# Mutating a minibinder against a Spiroplasma DNA methyltransferase

The surface this binder covers is a patch of helices and loops, where a phenylalanine and two alanines lie among polar and charged side chains. It belongs to methylated-DNA--[protein]-cysteine S-methyltransferase from Spiroplasma, and the 87-residue minibinder meets it with helices 3 and 4.

Target sequence: MKSIIKYWNTEKNGLTLTIGTFNDKICYLGLQNDEITTWFDNHKFILEHQPSLLPSEITQLLDDFFAKKPLQLTLDNFYLTGSEFQKKVWNELIKIKAGETITYSDLAQKINHPTAARAVASAVGKNPILLLIPCHRVIGKNNNLYKFRSGGEIKKQLLNFENNN

Starting binder sequence: QFSEKYEIIEKVFEKFEEKDESFDELFGKIGKNLKKVLEKLLKELIEEDGMSIDEAFEKLVEYFYERVDSKIFDKFVKFLDKVFDNQ

Predicted structure:
Amino acid sequence: MKSIIKYWNTEKNGLTLTIGTFNDKICYLGLQNDEITTWFDNHKFILEHQPSLLPSEITQLLDDFFAKKPLQLTLDNFYLTGSEFQKKVWNELIKIKAGETITYSDLAQKINHPTAARAVASAVGKNPILLLIPCHRVIGKNNNLYKFRSGGEIKKQLLNFENNN
Amino acid sequence: QFSEKYEIIEKVFEKFEEKDESFDELFGKIGKNLKKVLEKLLKELIEEDGMSIDEAFEKLVEYFYERVDSKIFDKFVKFLDKVFDNQ
Repeated sequence: MKSIIKYWNTEKNGLTLTIGTFNDKICYLGLQNDEITTWFDNHKFILEHQPSLLPSEITQLLDDFFAKKPLQLTLDNFYLTGSEFQKKVWNELIKIKAGETITYSDLAQKINHPTAARAVASAVGKNPILLLIPCHRVIGKNNNLYKFRSGGEIKKQLLNFENNN
Repeated sequence: QFSEKYEIIEKVFEKFEEKDESFDELFGKIGKNLKKVLEKLLKELIEEDGMSIDEAFEKLVEYFYERVDSKIFDKFVKFLDKVFDNQ
């Protein structure tokens, strides 16, 4: 029996956002150039587009993000289907503040697996919830394994935005 | 039954962890044979289970992260990088 993911499309801060929820928890946030229909296994999930407004709690969270307010989120605020290794990586991502950046090697060291930079980069690229799990704040020192899910231009825009007051 | 190749790889790394051998010693002694076992496991994941190469990589990381201690995991992912870098 398949689980239902509800999703909305909205505009915020010049970005087109797609937000998905499962049991009222955010399980997906994508930007333009990102498609929720390719993200979830269609053998396990049915995607149900919502014509209604984005729930007010989620709208407020996005407003706070773009106002650069501390969000005080943990992974428990989300519905996440990733592996335990991926969740360990995403749990460190959520701690990176606006205006800060770290490298993939720094992140591997933070999770106490300093030889795992490639595995860390893979997990960063599989982040299901852009912005709120701020993978855009991780930067590469070389071009191998580096990618932001919605593209390098949007990543650059987000980093520039977060460095401006 | 899942593939015995997972257990073979796991046991090899456990033995070298017990002896406190360096990664270079491990790779030099048995790297070719361990690489062949890993390549066969990758073939199973990709061809029989229908995974992409990225999905297979993630599955291997997932399996070992959840089953072996931190030192063994660190050696495994370093070995995995060597195998994938030789593409």

Every structure and binding outcome here comes from computation, not experiment. Each variant mutates the baseline, the best binder so far, and is compared with it.

## V to A at position 61 and F to L at position 84

Which way does binding move with A61 and L84?

Prediction: Sharply downward. In the baseline, V61 on helix 3 rests against target F85 and A119, and F84 on helix 4 against target R118. The variant cannot be placed reliably on the target. Smaller side chains may leave gaps, though the two effects cannot be separated.

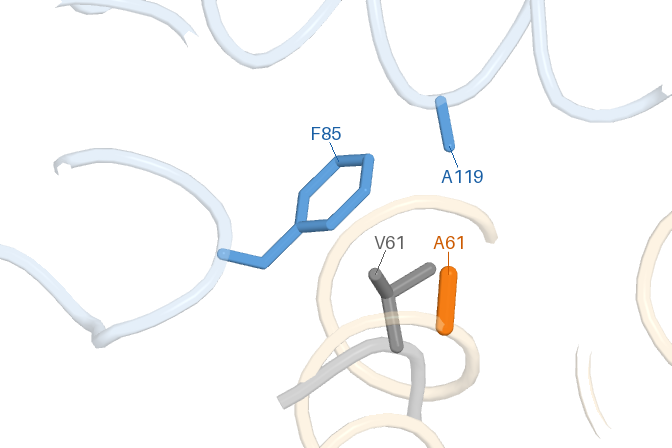
V to A at position 61, with the old side chain gray, the new one orange, and target F85 and A119 blue. Each close-up shows one of several predicted models, with close polar atoms joined by dashes; the text follows the consensus of the predictions, so the two can differ.

## E to S at position 62 and F to Y at position 73

Is the effect of S62 and Y73 on affinity positive, negative, or null?

Prediction: Strongly negative. Binder E62 on helix 3 normally touches target S83, while F73 on helix 4 meets target F85 and H113. After mutation, the docking is uncertain. Serine may fall short of its partner, or the tyrosine hydroxyl may be costly to bury among rings.

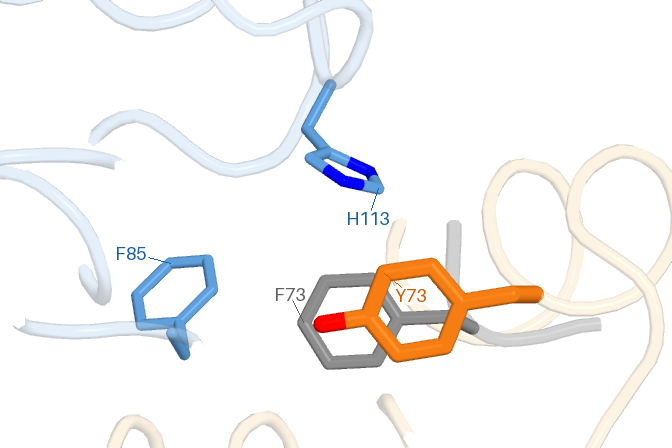
F to Y at position 73, beside target F85 and H113.

## D to N at position 74

Does the N74 variant outperform the baseline at binding?

Prediction: No, it underperforms by far. Like aspartate, asparagine on helix 4 hydrogen-bonds to target H113 and the backbone of T115, although binder F57 loses its contact with target S122. The bonds alone do not explain the drop; this target loop may prefer a negatively charged partner.

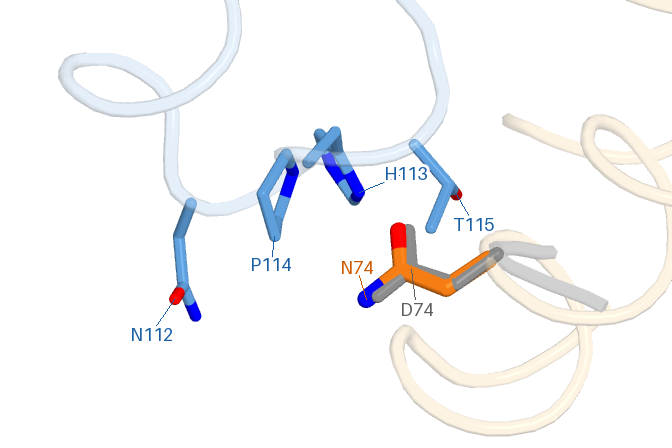
D to N at position 74, with target N112, H113, P114 and T115.

## V to Y at position 61

Is binding preserved, improved, or reduced with Y61?

Prediction: Greatly reduced. Valine fits against target F85 and A119, whereas tyrosine leaves the binder without a dependable placement. The large ring probably crowds a spot where helix 3 runs close to the target.

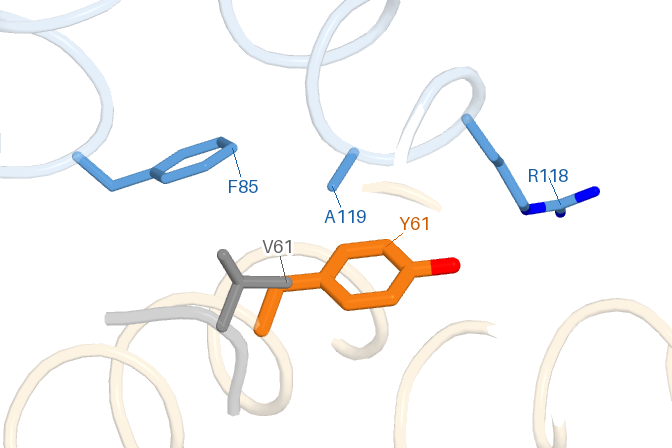
V to Y at position 61, near target F85, R118 and A119.

## V to L at position 77

In which direction does L77 shift binding?

Prediction: Steeply downward. Binder V77 on helix 4 sits against target T115 and A116, and no clear binding mode emerges with leucine. Both are hydrophobic, so the likely problem is leucine's extra length or different branching.

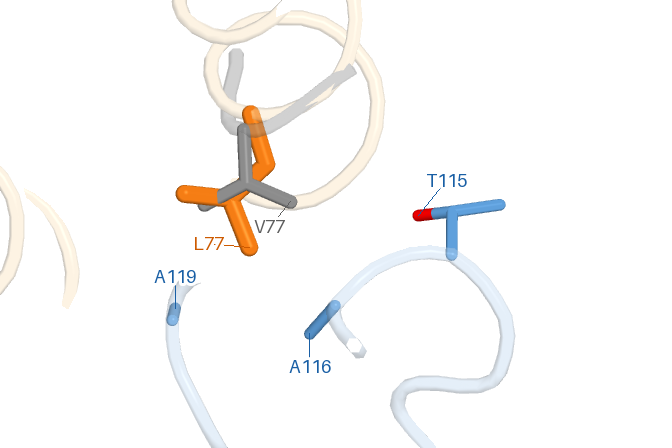
V to L at position 77, facing target T115, A116 and A119.

## E to D at position 58 and Y to H at position 65

Do D58 and H65 have a positive, negative, or null effect on affinity?

Prediction: Negative. On helix 3, D58 keeps the hydrogen bond to target S122 and turns a simple contact with target K126 into a salt bridge. H65 still touches target E84, F85 and K88 but loses tyrosine's contact with H113, and binder E66 parts from target E84. These losses may outweigh the new bridge.

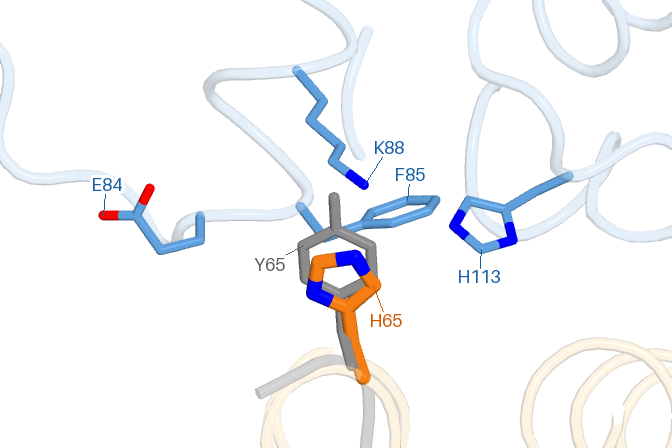
Y to H at position 65, among target E84, F85, K88 and H113.

## F to Q at position 57

Does the Q57 variant bind better than the baseline?

Prediction: No, it underperforms. The phenylalanine on helix 3 covers target R118, A119 and S122, while glutamine only grazes R118. A flexible polar chain seems a poor substitute for a broad, flat ring.

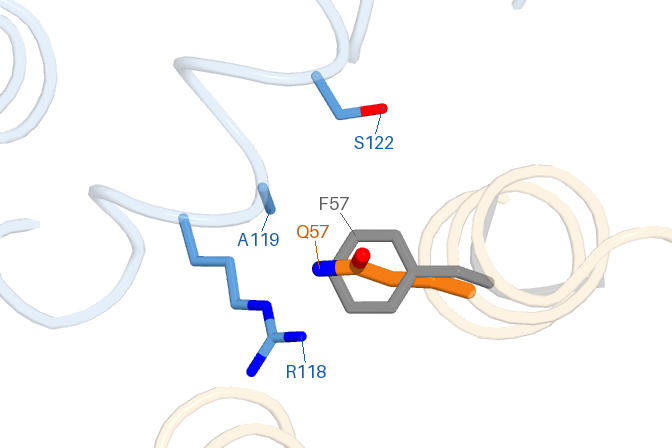
F to Q at position 57, with target R118, A119 and S122.

## F to H at position 73 and D to P at position 81

Do H73 and P81 preserve, improve, or reduce binding?

Prediction: They reduce it severely. Baseline F73 contacts target F85 and H113, and D81 lies against target R118; the variant has no trustworthy pose. Histidine adds polarity to an aromatic cluster and proline can distort helix 4, so either could be responsible.

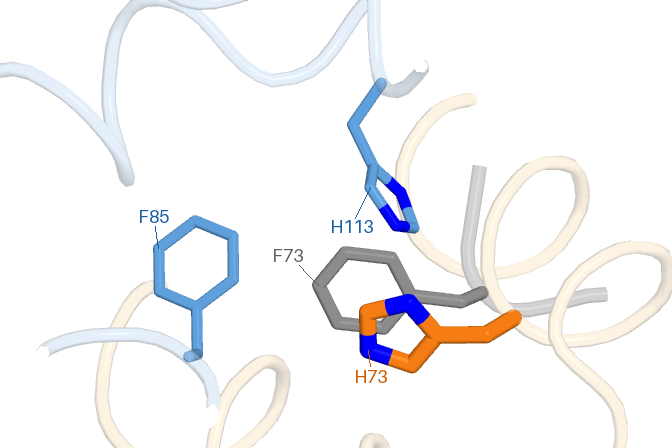
F to H at position 73, next to target F85 and H113.

## D to S at position 74

Which way, if any, does binding go with S74?

Prediction: Far downward. Aspartate hydrogen-bonds to target H113 and the T115 backbone, but with serine the binder's position becomes uncertain. Serine is shorter and uncharged, and probably holds this loop poorly.

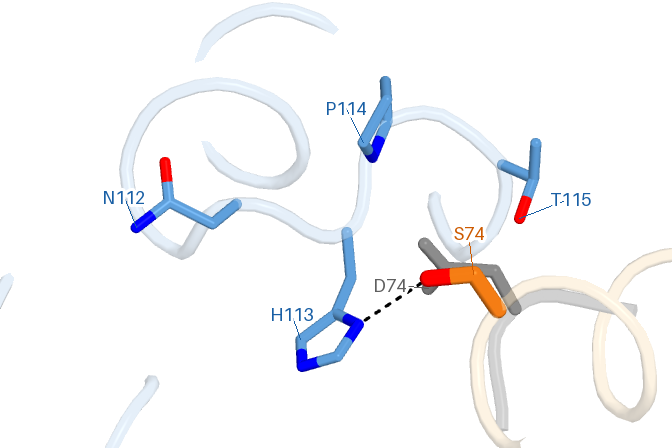
D to S at position 74, beside target N112, H113, P114 and T115.

## F to Y at position 57

Is the effect of Y57 on affinity positive, negative, or null?

Prediction: Positive. Tyrosine retains the ring contacts with target R118, A119 and S122 and adds a hydrogen bond to the A119 backbone. That bond plausibly explains the gain, even as binder V77 loses touch with target T115. This variant becomes the baseline.

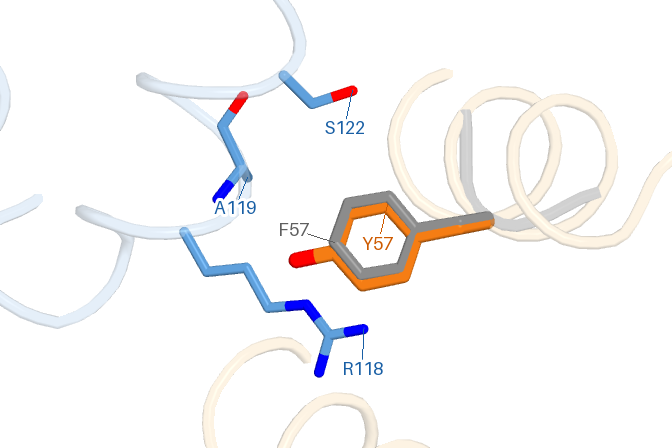
F to Y at position 57, facing target R118, A119 and S122.

## D to T at position 74

Does the T74 variant outperform the baseline at binding?

Prediction: No, it falls far behind. Threonine keeps the hydrogen bonds to target H113 and the T115 backbone and also presses against T115, which binder V77 touches again. These contacts do not account for the loss. Asparagine, serine and threonine all remove the negative charge, making that a plausible common cause.

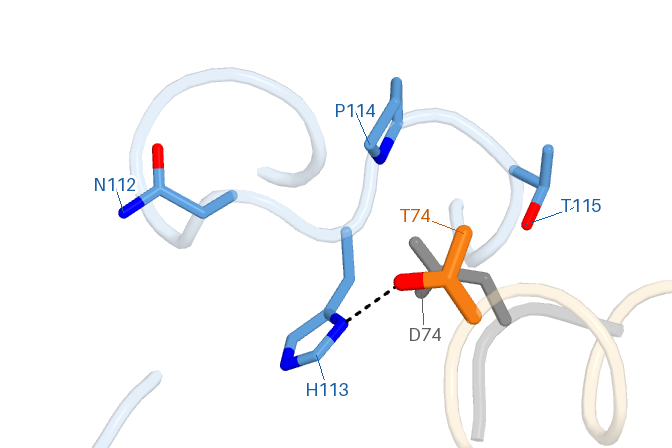
D to T at position 74, near target N112, H113, P114 and T115.

## V to F at position 12 and I to L at position 30

Is binding preserved, improved, or reduced with F12 and L30?

Prediction: Roughly preserved. These positions, on binder helices 1 and 2, make no lasting target contact before or after mutation, which probably explains the indifference. Neither mutation is carried forward.

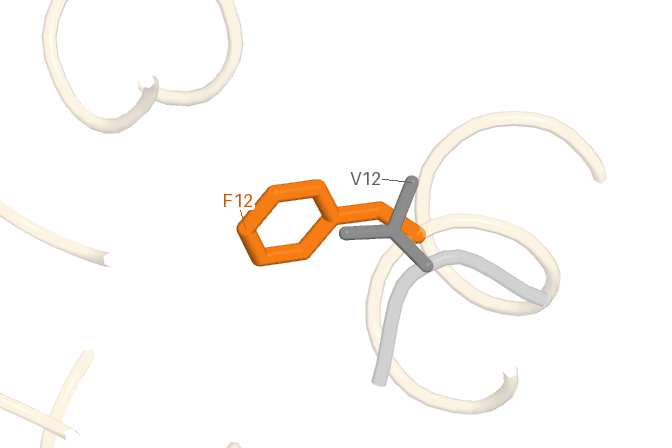
V to F at position 12, with no target residue close enough to draw.

## Y to F at position 57 and D to Y at position 74

In which direction do F57 and Y74 move binding?

Prediction: Sharply downward. The variant lacks the hydroxyl that bonds to the target's A119 backbone and the carboxylate that engages target H113 and T115, and it finds no convincing pose. Since the starting binder docks with F57, the bulky, neutral Y74 is the likelier cause of that disruption.

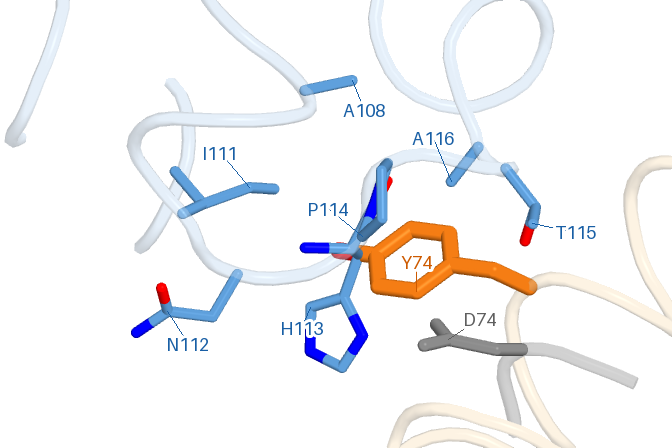
D to Y at position 74, laid onto the baseline's pose, with target residues including N112, H113 and T115.

## Y to R at position 57 and F to Y at position 73

Do R57 and Y73 affect affinity positively, negatively, or not at all?

Prediction: Very negatively. Baseline Y57 lies across target R118, A119 and S122, and F73 meets target F85 and H113. The variant's contacts cannot be assigned with confidence. Arginine may be repelled by target R118, and binder Y73 again appears in a losing pair, but neither is tested alone.

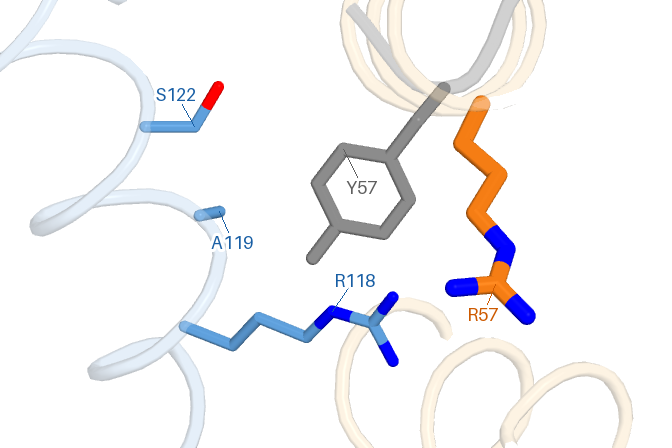
Y to R at position 57, laid onto the baseline's pose, with target R118, A119 and S122.

## E to Y at position 58 and S to A at position 70

Does the variant with Y58 and A70 bind better than the baseline?

Prediction: No, it does much worse. Binder E58 hydrogen-bonds to target S122 and touches K126, while S70 on helix 4 only brushes target N112 and H113. The variant has no reliable docking. Losing an acid beside a lysine may matter, though alanine could contribute too.

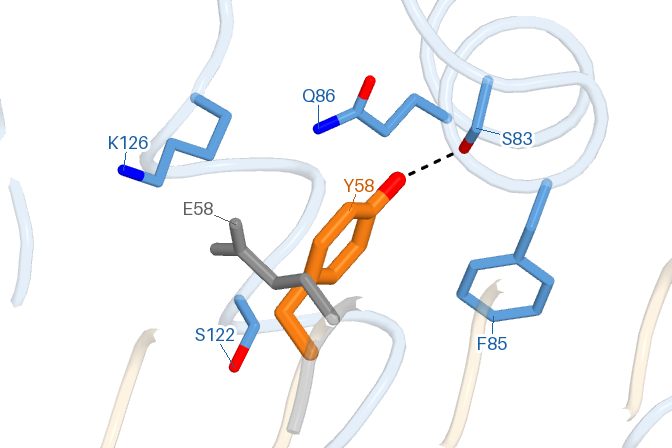
E to Y at position 58, with target residues including S122 and K126.

## E to Q at position 58 and Y to T at position 65

Do Q58 and T65 preserve, improve, or reduce binding?

Prediction: They reduce it greatly. The complex is too uncertain to show new contacts. Glutamine removes the charge near target S122 and K126, and threonine probably cannot span target E84, F85, K88 and H113 as tyrosine does. Either could contribute.

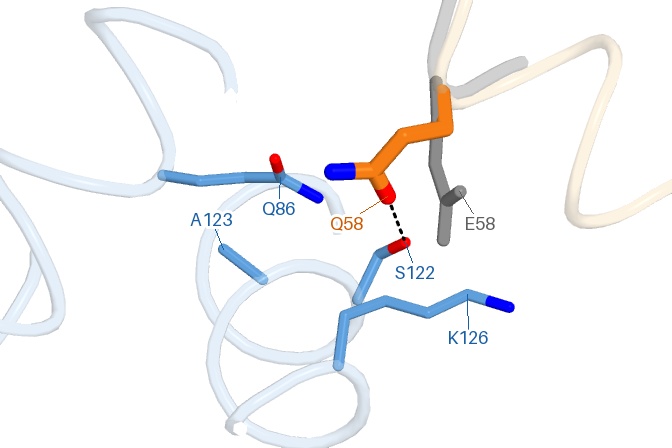
E to Q at position 58, near target Q86, S122, A123 and K126.

## E to D at position 58 and K to I at position 78

Which way does binding move with D58 and I78?

Prediction: Upward, binding improves. Aspartate keeps the hydrogen bond to target S122 and forms a salt bridge with K126, which glutamate merely touches. On helix 4, isoleucine takes over lysine's contact with target T115, perhaps suiting its methyl group better.

Neither mutation can take sole credit, but the result suggests that H65 is the liability in the earlier pairing with D58. Both D58 and I78 join the baseline.

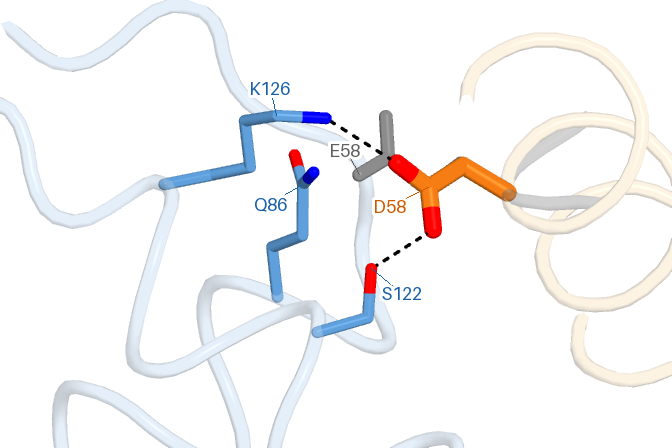
E to D at position 58, beside target Q86, S122 and K126.

## K to M at position 15 and F to I at position 84

Is the effect of M15 and I84 on affinity positive, negative, or null?

Prediction: Essentially null. Position 15 on helix 1 has no persistent target contact with either residue. Binder F84 only skims target R118 in this baseline, and isoleucine meets it more fully, without evident benefit to the pair. The baseline is unchanged.

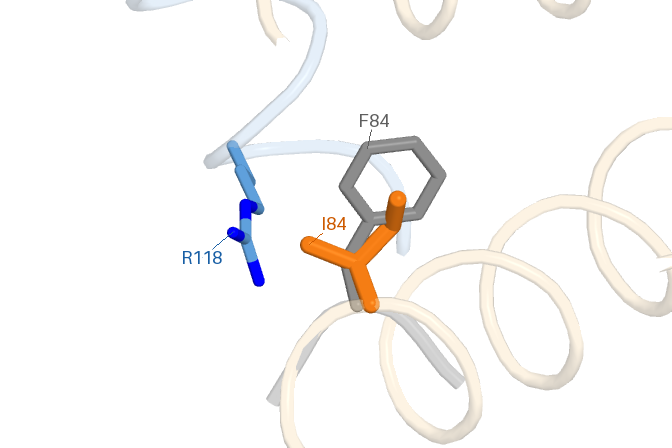
F to I at position 84, next to target R118.

## The best design and what the target favors

The best design carries F to Y at position 57, E to D at position 58 and K to I at position 78. It is predicted to bind far better than the starting binder, with a confidently modelled interface.

Final binder sequence: QFSEKYEIIEKVFEKFEEKDESFDELFGKIGKNLKKVLEKLLKELIEEDGMSIDEAYDKLVEYFYERVDSKIFDKFVIFLDKVFDNQ

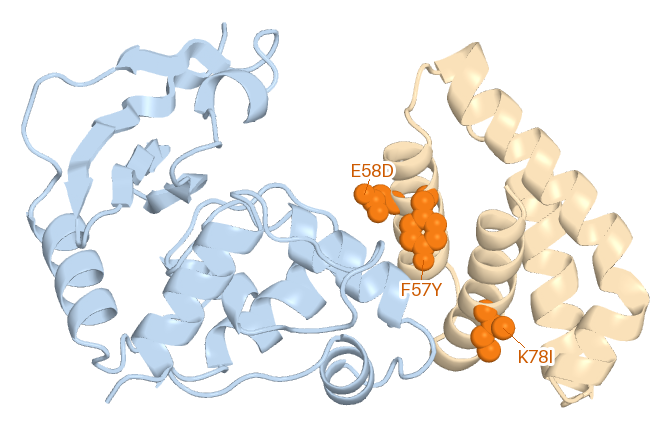
The whole final complex, with the target pale blue, the binder pale orange and the side chains that differ from the start as orange spheres.

On binder helix 3, the predictions favor an aromatic ring at position 57, preferably tyrosine, which covers target R118 and A119 and bonds to the A119 backbone. Position 58 appears to suit an acid facing target S122 and K126, with aspartate forming a salt bridge. Around target F85, the preferred binder residues are a compact V61 and the rings of Y65 and helix 4's F73, though the evidence for those rings comes from paired mutations.

Further along helix 4, the predictions strongly favor aspartate at position 74 against target H113 and T115, and valine at 77 against target A116. Binder I78 is favored in combination with D58, while D81 and D85 offer acids to target R118.

The changes to avoid, by these predictions, are a neutral residue at position 74, even one that keeps the hydrogen bonds, extra bulk at 61 or 77, and a flexible polar chain at 57. The mutations tried on helices 1 and 2, away from the interface, bring no computed gain.